Edits to an antibody Fv modelled against a DUF4274 domain-containing protein from Erysipelotrichaceae

Target sequence: MTYEDMQKQIDQYNWDDVFEFVKNLLNEPLCDLALAIKIFYLGDGYGFLINGNSCQNAWNTLMQKLYQDILAGKYKNNHPYEIPLTKVQVYKMKKMNIPPVFYEGYEGD

Starting Fv: VH: QVQLVESGGGVVQPGRSLRLSCAASGFTFSDDDMHWVRQAPGKGLEWVALILNSGRFKYYSDSVKGRFTISRDNSKNTLYLQLKSLRPDDTAVYYCVGIEIYEDGYYTEHWGQGTLVTVSS VL: DIQMTQSPSSLSASIGDRVTITCRASRHIGDFLNWYQHKPGRAPKLLIYEASNLQAGVPSRFSGSGSGTDFTFTISSLQPEDFATYYCQQANSARPAFGGGTKVDIK

Backbone model:
Amino acid sequence: MTYEDMQKQIDQYNWDDVFEFVKNLLNEPLCDLALAIKIFYLGDGYGFLINGNSCQNAWNTLMQKLYQDILAGKYKNNHPYEIPLTKVQVYKMKKMNIPPVFYEGYEGD
Amino acid sequence: QVQLVESGGGVVQPGRSLRLSCAASGFTFSDDDMHWVRQAPGKGLEWVALILNSGRFKYYSDSVKGRFTISRDNSKNTLYLQLKSLRPDDTAVYYCVGIEIYEDGYYTEHWGQGTLVTVSS
Amino acid sequence: DIQMTQSPSSLSASIGDRVTITCRASRHIGDFLNWYQHKPGRAPKLLIYEASNLQAGVPSRFSGSGSGTDFTFTISSLQPEDFATYYCQQANSARPAFGGGTKVDIK
Repeated sequence: MTYEDMQKQIDQYNWDDVFEFVKNLLNEPLCDLALAIKIFYLGDGYGFLINGNSCQNAWNTLMQKLYQDILAGKYKNNHPYEIPLTKVQVYKMKKMNIPPVFYEGYEGD
Repeated sequence: QVQLVESGGGVVQPGRSLRLSCAASGFTFSDDDMHWVRQAPGKGLEWVALILNSGRFKYYSDSVKGRFTISRDNSKNTLYLQLKSLRPDDTAVYYCVGIEIYEDGYYTEHWGQGTLVTVSS
Repeated sequence: DIQMTQSPSSLSASIGDRVTITCRASRHIGDFLNWYQHKPGRAPKLLIYEASNLQAGVPSRFSGSGSGTDFTFTISSLQPEDFATYYCQQANSARPAFGGGTKVDIK
């Protein structure tokens, strides 16, 4: 599966569906930090970060693992990316001491 | 000093298209997240769309998604809204809104004076 | 999406009265709520951001309070120029939403 194929598939993914497809995509060898962050925000990562501990469910389990994997350095900066957050959302995350990887983006070399 | 000036409104028939523009001056346009907000006659304020400062991320209210397209040209300091498949309930004054928040939490919000779109046969 | 329920939809009050408007969010939004004043023929004006912060140049008779889901906007002593419609707006997400508005008529 090419990097472009993974991007197309996640763009078309219905987040009301089961999460096995997303878990498999996140474990693909070509999944980098740009794609992991994209998946995180498509799955409402902002809501996950701001609202904290909600009910234990499949979505929360997925998002918690993705959060920890991003922090642990599982995904590398292989592509530039922008963060899909408003300036107000970024300010709020900074005030909550959210790790910068979730709001800084990567411009490339 | 800071100005947002909307244009492109007018009277059109249902099913037709319009393109609204918002010319910005007096600030660094490329730093702001930009919104369109509308108000139908006798109704409240309704958020329509958002485009982030780079122009790559766009968000739409459910009432316009699939019909309207927000865009920006940071080199021209201009925000756009392409309105397609217009309906009578799209009749409203359309405002552009620029939003910035600084590291110290200082919040600024700038509104244009609006442009009227009337959709009628 | 976050829905905002604003009440009352209208009220009438005399000059000098205390006016209170409430807004409820359909889920927790912290303190990321704005209050606007809107007069016919003019652009909306931001009065209060982040629930309680008064925008520069806004008279001190305006105030806001609350967090989470329940928010209150107060005019401590109504003035003739306060005839307007007031809106709350959640600013917690990339998809902001306005309350239905409160029309304040001055007797």

The site comprised a target loop, Glu82 to Thr86, and the helix that follows. Heavy-chain (HC) CDR-H2 covered the loop, CDR-H1 and CDR-H3 met Lys87, and the light chain (LC) reached Val88 and Lys92. Numbering is sequential along each chain, and residues without an HC or LC label are the target's. All structures and effects were computed, not measured. Each candidate was compared with the parent sequence, the best design up to that point.

Given HC D31I in CDR-H1, the first candidate was expected to fall short of the parent sequence in binding. The backbone hydrogen bond from HC Asp31 to Lys87 disappeared, as did the salt bridge from HC Glu100 to that lysine. Isoleucine's branching near the backbone may have disturbed the loop.

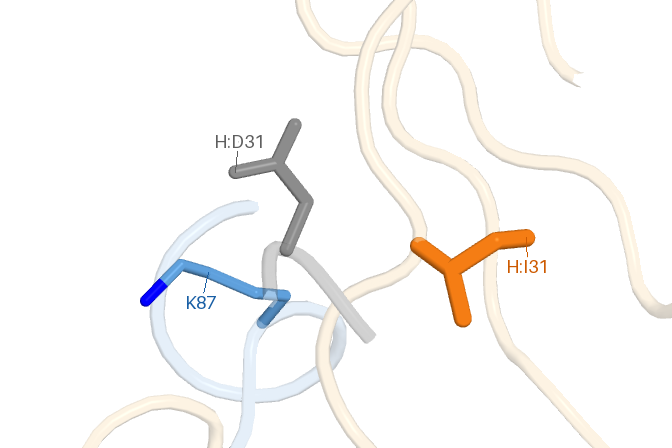
HC D31I near Lys87, with the old side chain gray, the new one orange and target residues blue. Throughout, dashed lines are the polar contacts of just the one model drawn; the text counts only contacts that most of the models share.

For HC D104F + LC S93T, predicted binding was far weaker. In CDR-H3, HC Phe104 lost the aspartate's marginal contact with Tyr91, while LC Thr93 in CDR-L3 grazed Gln89 as serine had. The accompanying loss of the HC Glu100–Lys87 salt bridge may have mattered more.

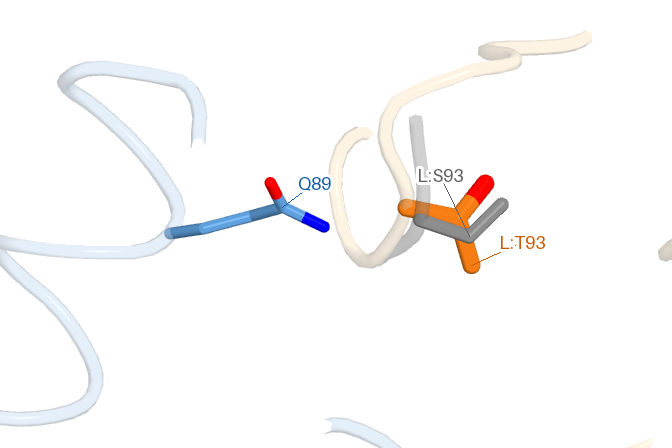
LC S93T beside Gln89.

As a result of HC I101H + Y102I in CDR-H3, computed affinity fell sharply. HC Ile101 had packed against Lys87, Val88 and Tyr91, and the more polar histidine missed Val88. HC Ile102 gave up a faint Tyr91 contact, and the salt bridge to Lys87 broke again.

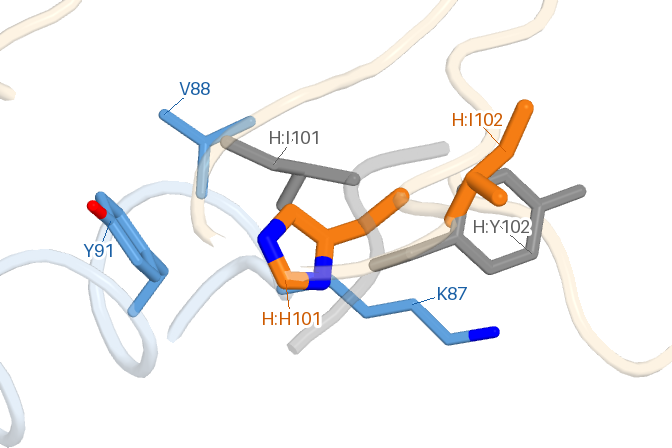
HC I101H + Y102I with Lys87, Val88 and Tyr91.

The HC D31G + LC I29L candidate was predicted to associate about as readily as the parent sequence, which was retained. HC Gly31 kept the backbone bond to Lys87, suggesting that the aspartate side chain was dispensable. LC Leu29 in CDR-L1 added only a glancing contact with Lys92.

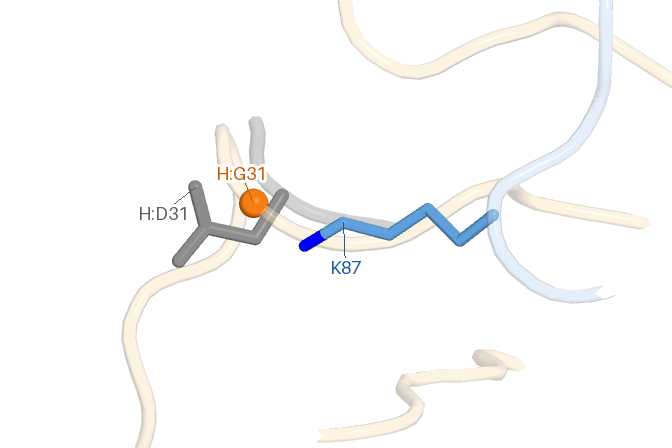
HC D31G near Lys87.

With HC L52S + LC F32W, expected binding fell far short. HC Leu52 in CDR-H2 had rested on Pro84, Leu85 and Thr86, and LC Phe32 in CDR-L1 on Val88 and Lys92. No reliable pose emerged, so lost hydrophobic packing at the first site and crowding at the second were both possible causes.

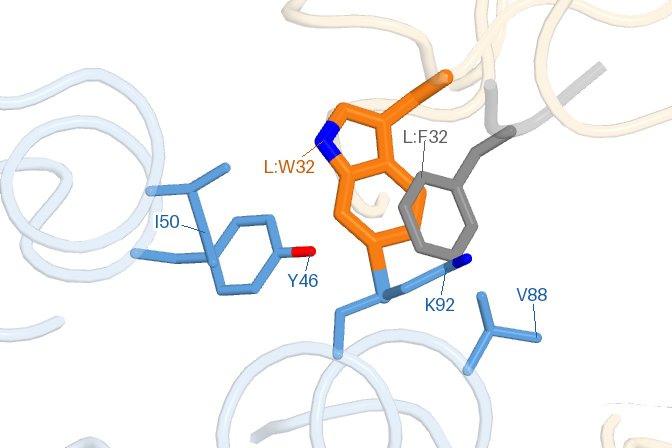
LC F32W with Tyr46, Ile50, Val88 and Lys92.

Modelled binding of LC F32M + N92D was stronger, and this candidate became the parent sequence. In CDR-L3, LC Asp92 replaced the asparagine's hydrogen bond to Lys92 with a salt bridge, hydrogen-bonded to Tyr46 and made a backbone bond to Gln89. LC Met32 packed on Lys92 but not Val88, and HC Asp33 shifted its packing from Thr86 to Lys87. Charge pairing was a plausible source of the gain, although neither edit was tried alone.

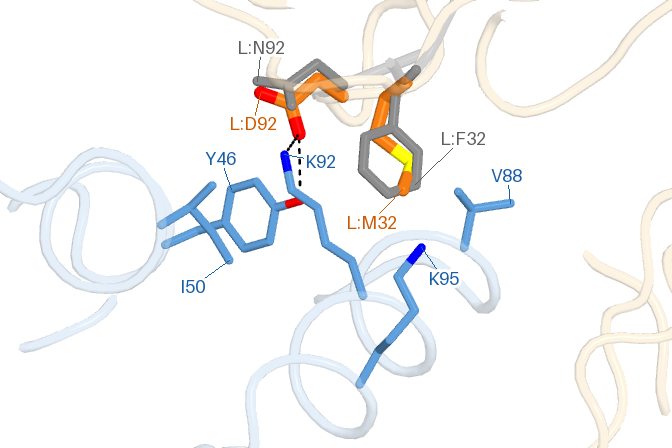
LC F32M + N92D with Tyr46, Val88 and Lys92.

HC S54N in CDR-H2 lowered predicted affinity. Asparagine hydrogen-bonded to Glu82 as serine had, and HC Phe57 gained packing on Ile83, so the contacts did not explain the decline.

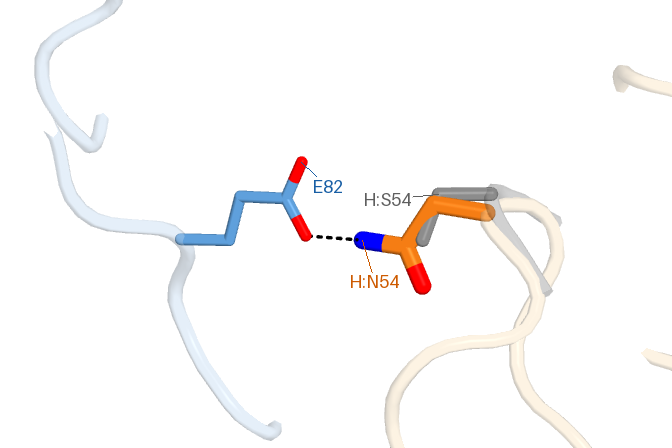
HC S54N beside Glu82.

The HC S54W + LC D92L candidate was computed to associate far less readily. HC Trp54 lost the hydrogen bond to Glu82. LC Leu92 packed on Tyr46 and kept the backbone bond to Gln89, but could make neither of the aspartate's side-chain bonds. The HC Glu100–Lys87 bridge also went, and new bridges from LC Arg27 to Asp44 and LC Asp31 to Lys92 apparently did not compensate.

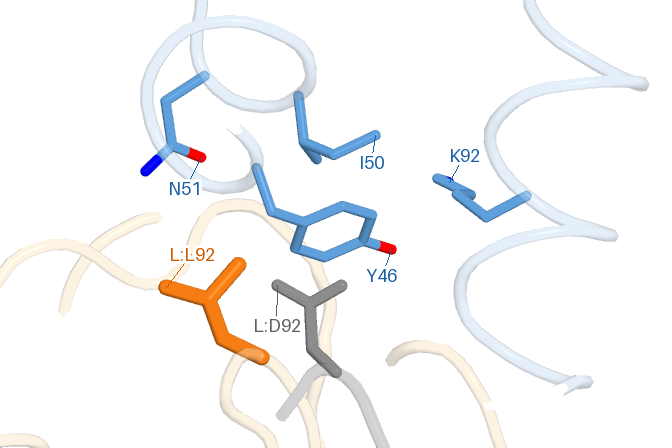
LC D92L with Tyr46, Ile50, Asn51 and Lys92.

Given HC D33Y + L52A, binding was expected to fall well below that of the parent sequence. The complex could not be modelled with confidence. Tyrosine replaced the small CDR-H1 aspartate that bonded to the Lys87 backbone, while alanine removed most of the side chain covering Pro84 to Thr86. Either could have unseated the Fv.

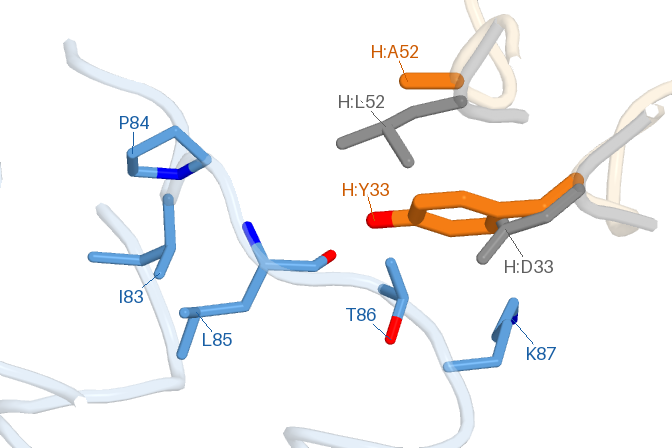
HC D33Y + L52A laid onto the parent sequence's pose, with Ile83 to Lys87.

For HC Y59I + E100W, predicted binding was much weaker. HC Tyr59 in CDR-H2 had only brushed Pro84 in the parent sequence, whereas HC Glu100 in CDR-H3 had both packed and paired with Lys87. Neither replacement held a steady contact, and the missing charge seemed the likelier cause.

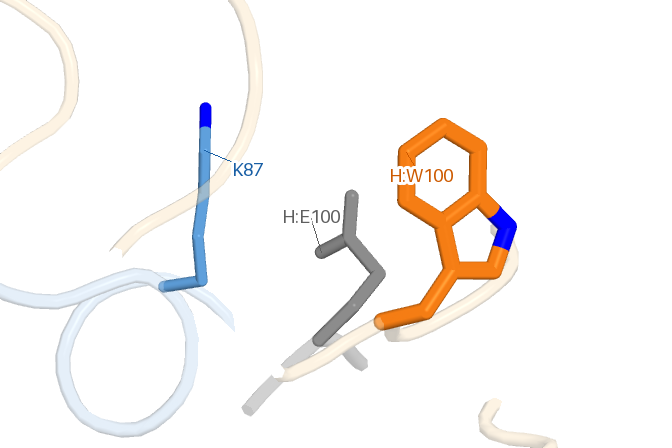
HC E100W near Lys87.

After HC K58Q in CDR-H2, computed affinity held about level, and the edit was not carried forward. Neither side chain steadily engaged the target, which probably explained the tolerance.

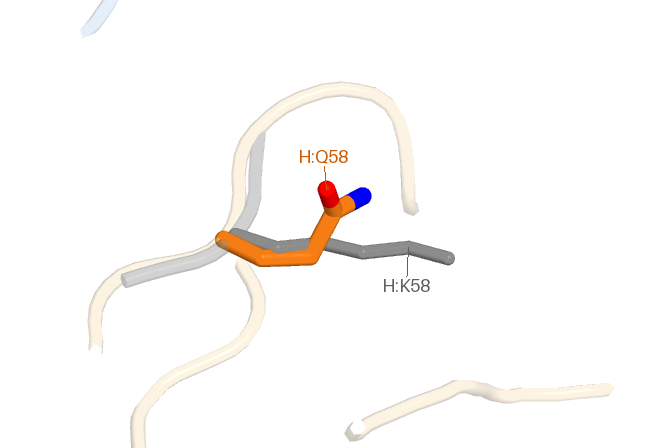
HC K58Q, with no target residue close enough to be drawn.

The HC D33S + LC A94Y candidate was predicted to associate much less readily. HC Ser33 packed on Thr86 instead of bonding to the Lys87 backbone, and LC Tyr94 in CDR-L3 lost alanine's light contacts with Thr86 and Gln89. The pose shifted, breaking the links from HC Glu100 to Lys87 and from LC Asp92 to Tyr46 and Lys92. New bonds to Lys87, Tyr91 and Asn51 appeared to be poor substitutes.

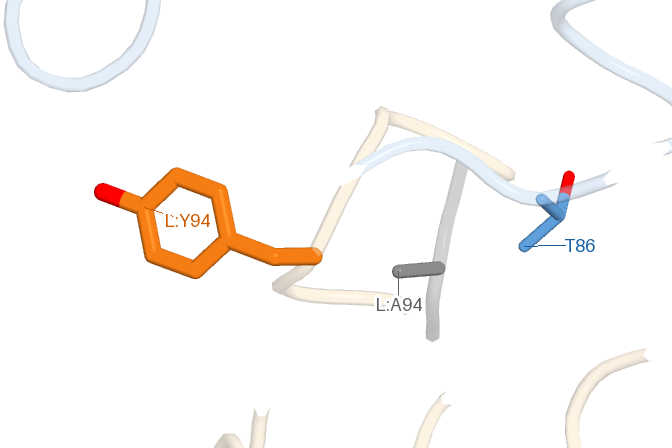
LC A94Y near Thr86.

Given LC M32L, the candidate was expected to surpass the parent sequence, and it took that role. Leucine kept the packing on Lys92 and recovered Val88. Its compact, branched side chain probably fitted well between the valine and the lysine's hydrocarbon stem.

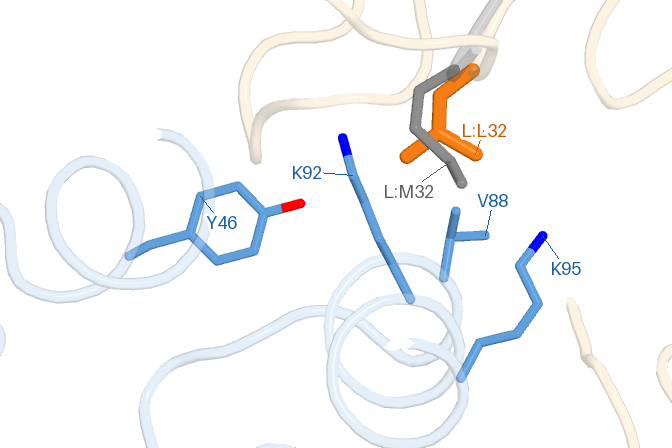
LC M32L with Tyr46, Val88, Lys92 and Lys95.

Modelled binding of HC D33P + S54N was far weaker, and no dependable pose was obtained. The asparagine had already been unfavorable alone. Proline additionally removed the carboxylate at the Lys87 backbone and may have constrained CDR-H1.

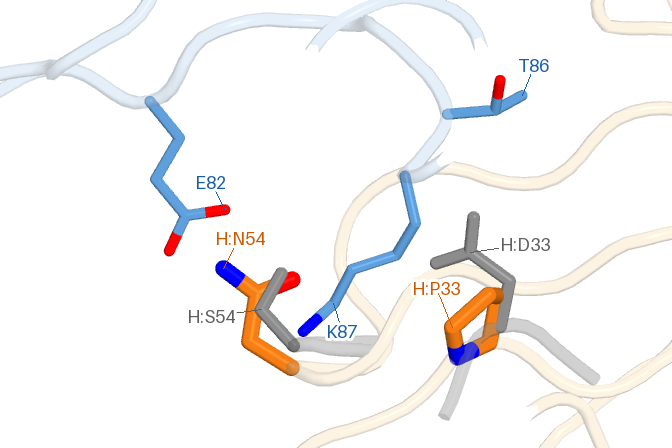
HC D33P + S54N laid onto the parent sequence's pose, with Glu82, Thr86 and Lys87.

As a result of HC F57Y + LC D92A, predicted affinity dropped steeply. In CDR-H2, HC Tyr57 kept phenylalanine's packing on Glu82 and Pro84 and added a hydrogen bond to the Glu82 backbone. LC Ala92 retained only the backbone bond to Gln89. Despite new bridges from LC Asp31 to Lys92 and LC Glu50 to Lys95, removing LC Asp92 again appeared costly.

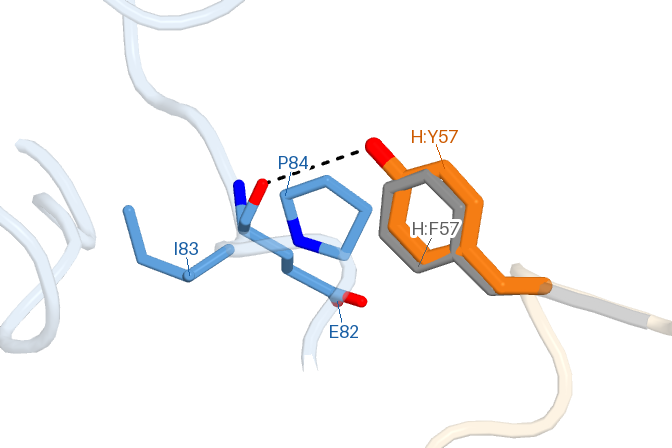
HC F57Y with Glu82, Ile83 and Pro84.

The HC S54Y + I101A candidate was computed to associate far less readily. HC Tyr54 traded the hydrogen bond to Glu82 for packing, and the short HC Ala101 reached Lys87 but no longer Tyr91. HC Glu100 also let go of Lys87. These losses seemed to outweigh new contacts from LC Glu50 to Tyr91 and HC Tyr107 to Val88.

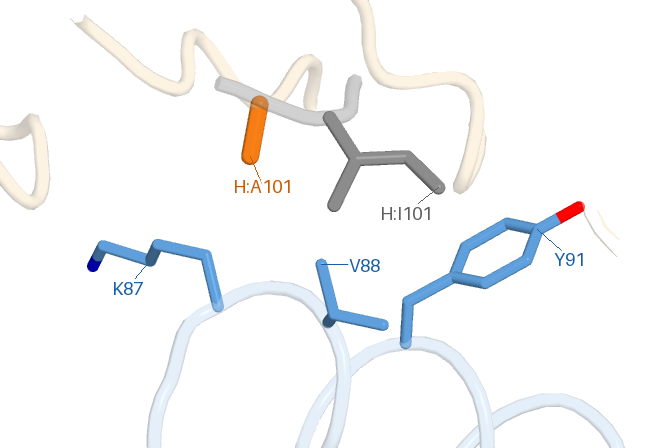
HC I101A with Lys87, Val88 and Tyr91.

With HC F57I + E100D, expected binding exceeded that of the parent sequence, and both edits were kept. HC Ile57 still packed on Glu82 and Pro84, so an aromatic ring seemed unnecessary. The shorter HC Asp100 preserved the salt bridge to Lys87 without packing against it. Nearby packing by HC Asn53 and HC Arg56 also lapsed, leaving the gain unexplained by the contacts.

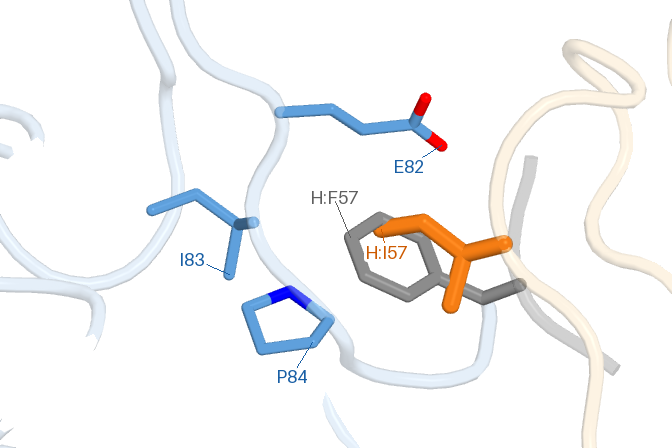
HC F57I with Glu82, Ile83 and Pro84.

For HC D31W + D33Q, predicted binding was far weaker. Both hydrogen bonds to Lys87 survived, and HC Gln33 added packing on Thr86, so the contacts offered no clear reason. Removing two negative charges near the lysine may have contributed.

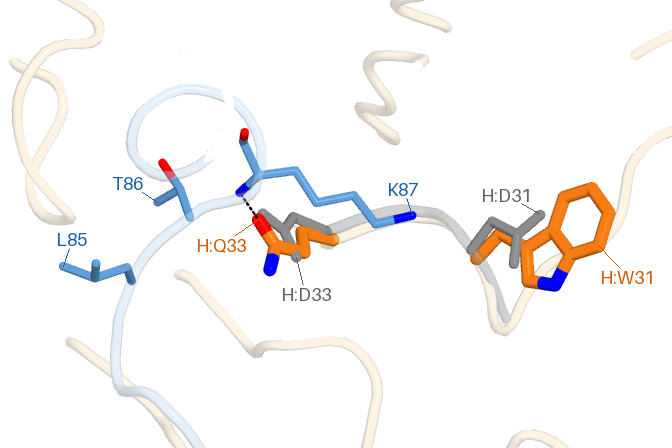
HC D31W + D33Q with Leu85, Thr86 and Lys87.

The best design overall carried HC F57I + E100D and LC F32L + N92D. It was predicted to bind far better than the starting Fv, through a confidently modelled interface that also included a salt bridge from HC Glu103 to Lys94.

Final Fv: VH: QVQLVESGGGVVQPGRSLRLSCAASGFTFSDDDMHWVRQAPGKGLEWVALILNSGRIKYYSDSVKGRFTISRDNSKNTLYLQLKSLRPDDTAVYYCVGIDIYEDGYYTEHWGQGTLVTVSS VL: DIQMTQSPSSLSASIGDRVTITCRASRHIGDLLNWYQHKPGRAPKLLIYEASNLQAGVPSRFSGSGSGTDFTFTISSLQPEDFATYYCQQADSARPAFGGGTKVDIK

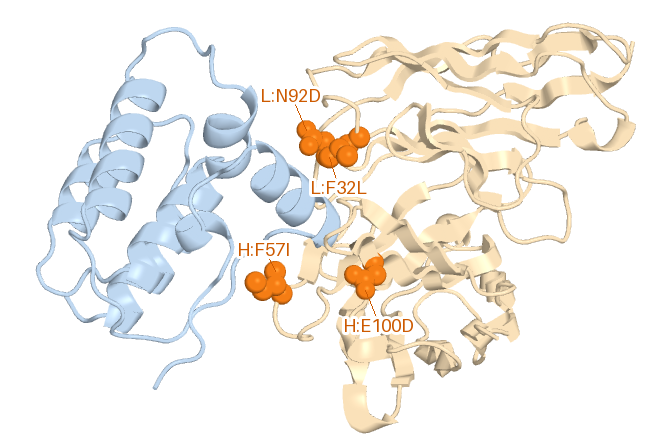
The final complex, with the target pale blue, the Fv pale orange and side chains differing from the start as orange spheres.

The predictions favored a binder that met two target lysines with acids: aspartate or glutamate at HC position 100 for Lys87, and LC Asp92 for Lys92 and Tyr46. HC Asp33 at the Lys87 backbone also appeared important, as every candidate replacing it fared far worse, though always alongside another edit. Around these, the models favored medium-sized aliphatic side chains, with HC Leu52 and HC Ile57 on the target loop, HC Ile101 against Lys87, Val88 and Tyr91, and LC Leu32 against Val88 and Lys92. Glu82 was best served by the small hydroxyl of HC Ser54, alongside a salt bridge from HC Arg56. The changes to avoid, on these predictions, were neutralizing those three acids, shrinking HC Leu52 or HC Ile101, enlarging HC Ser54, and making nearby edits that broke the salt bridge to Lys87.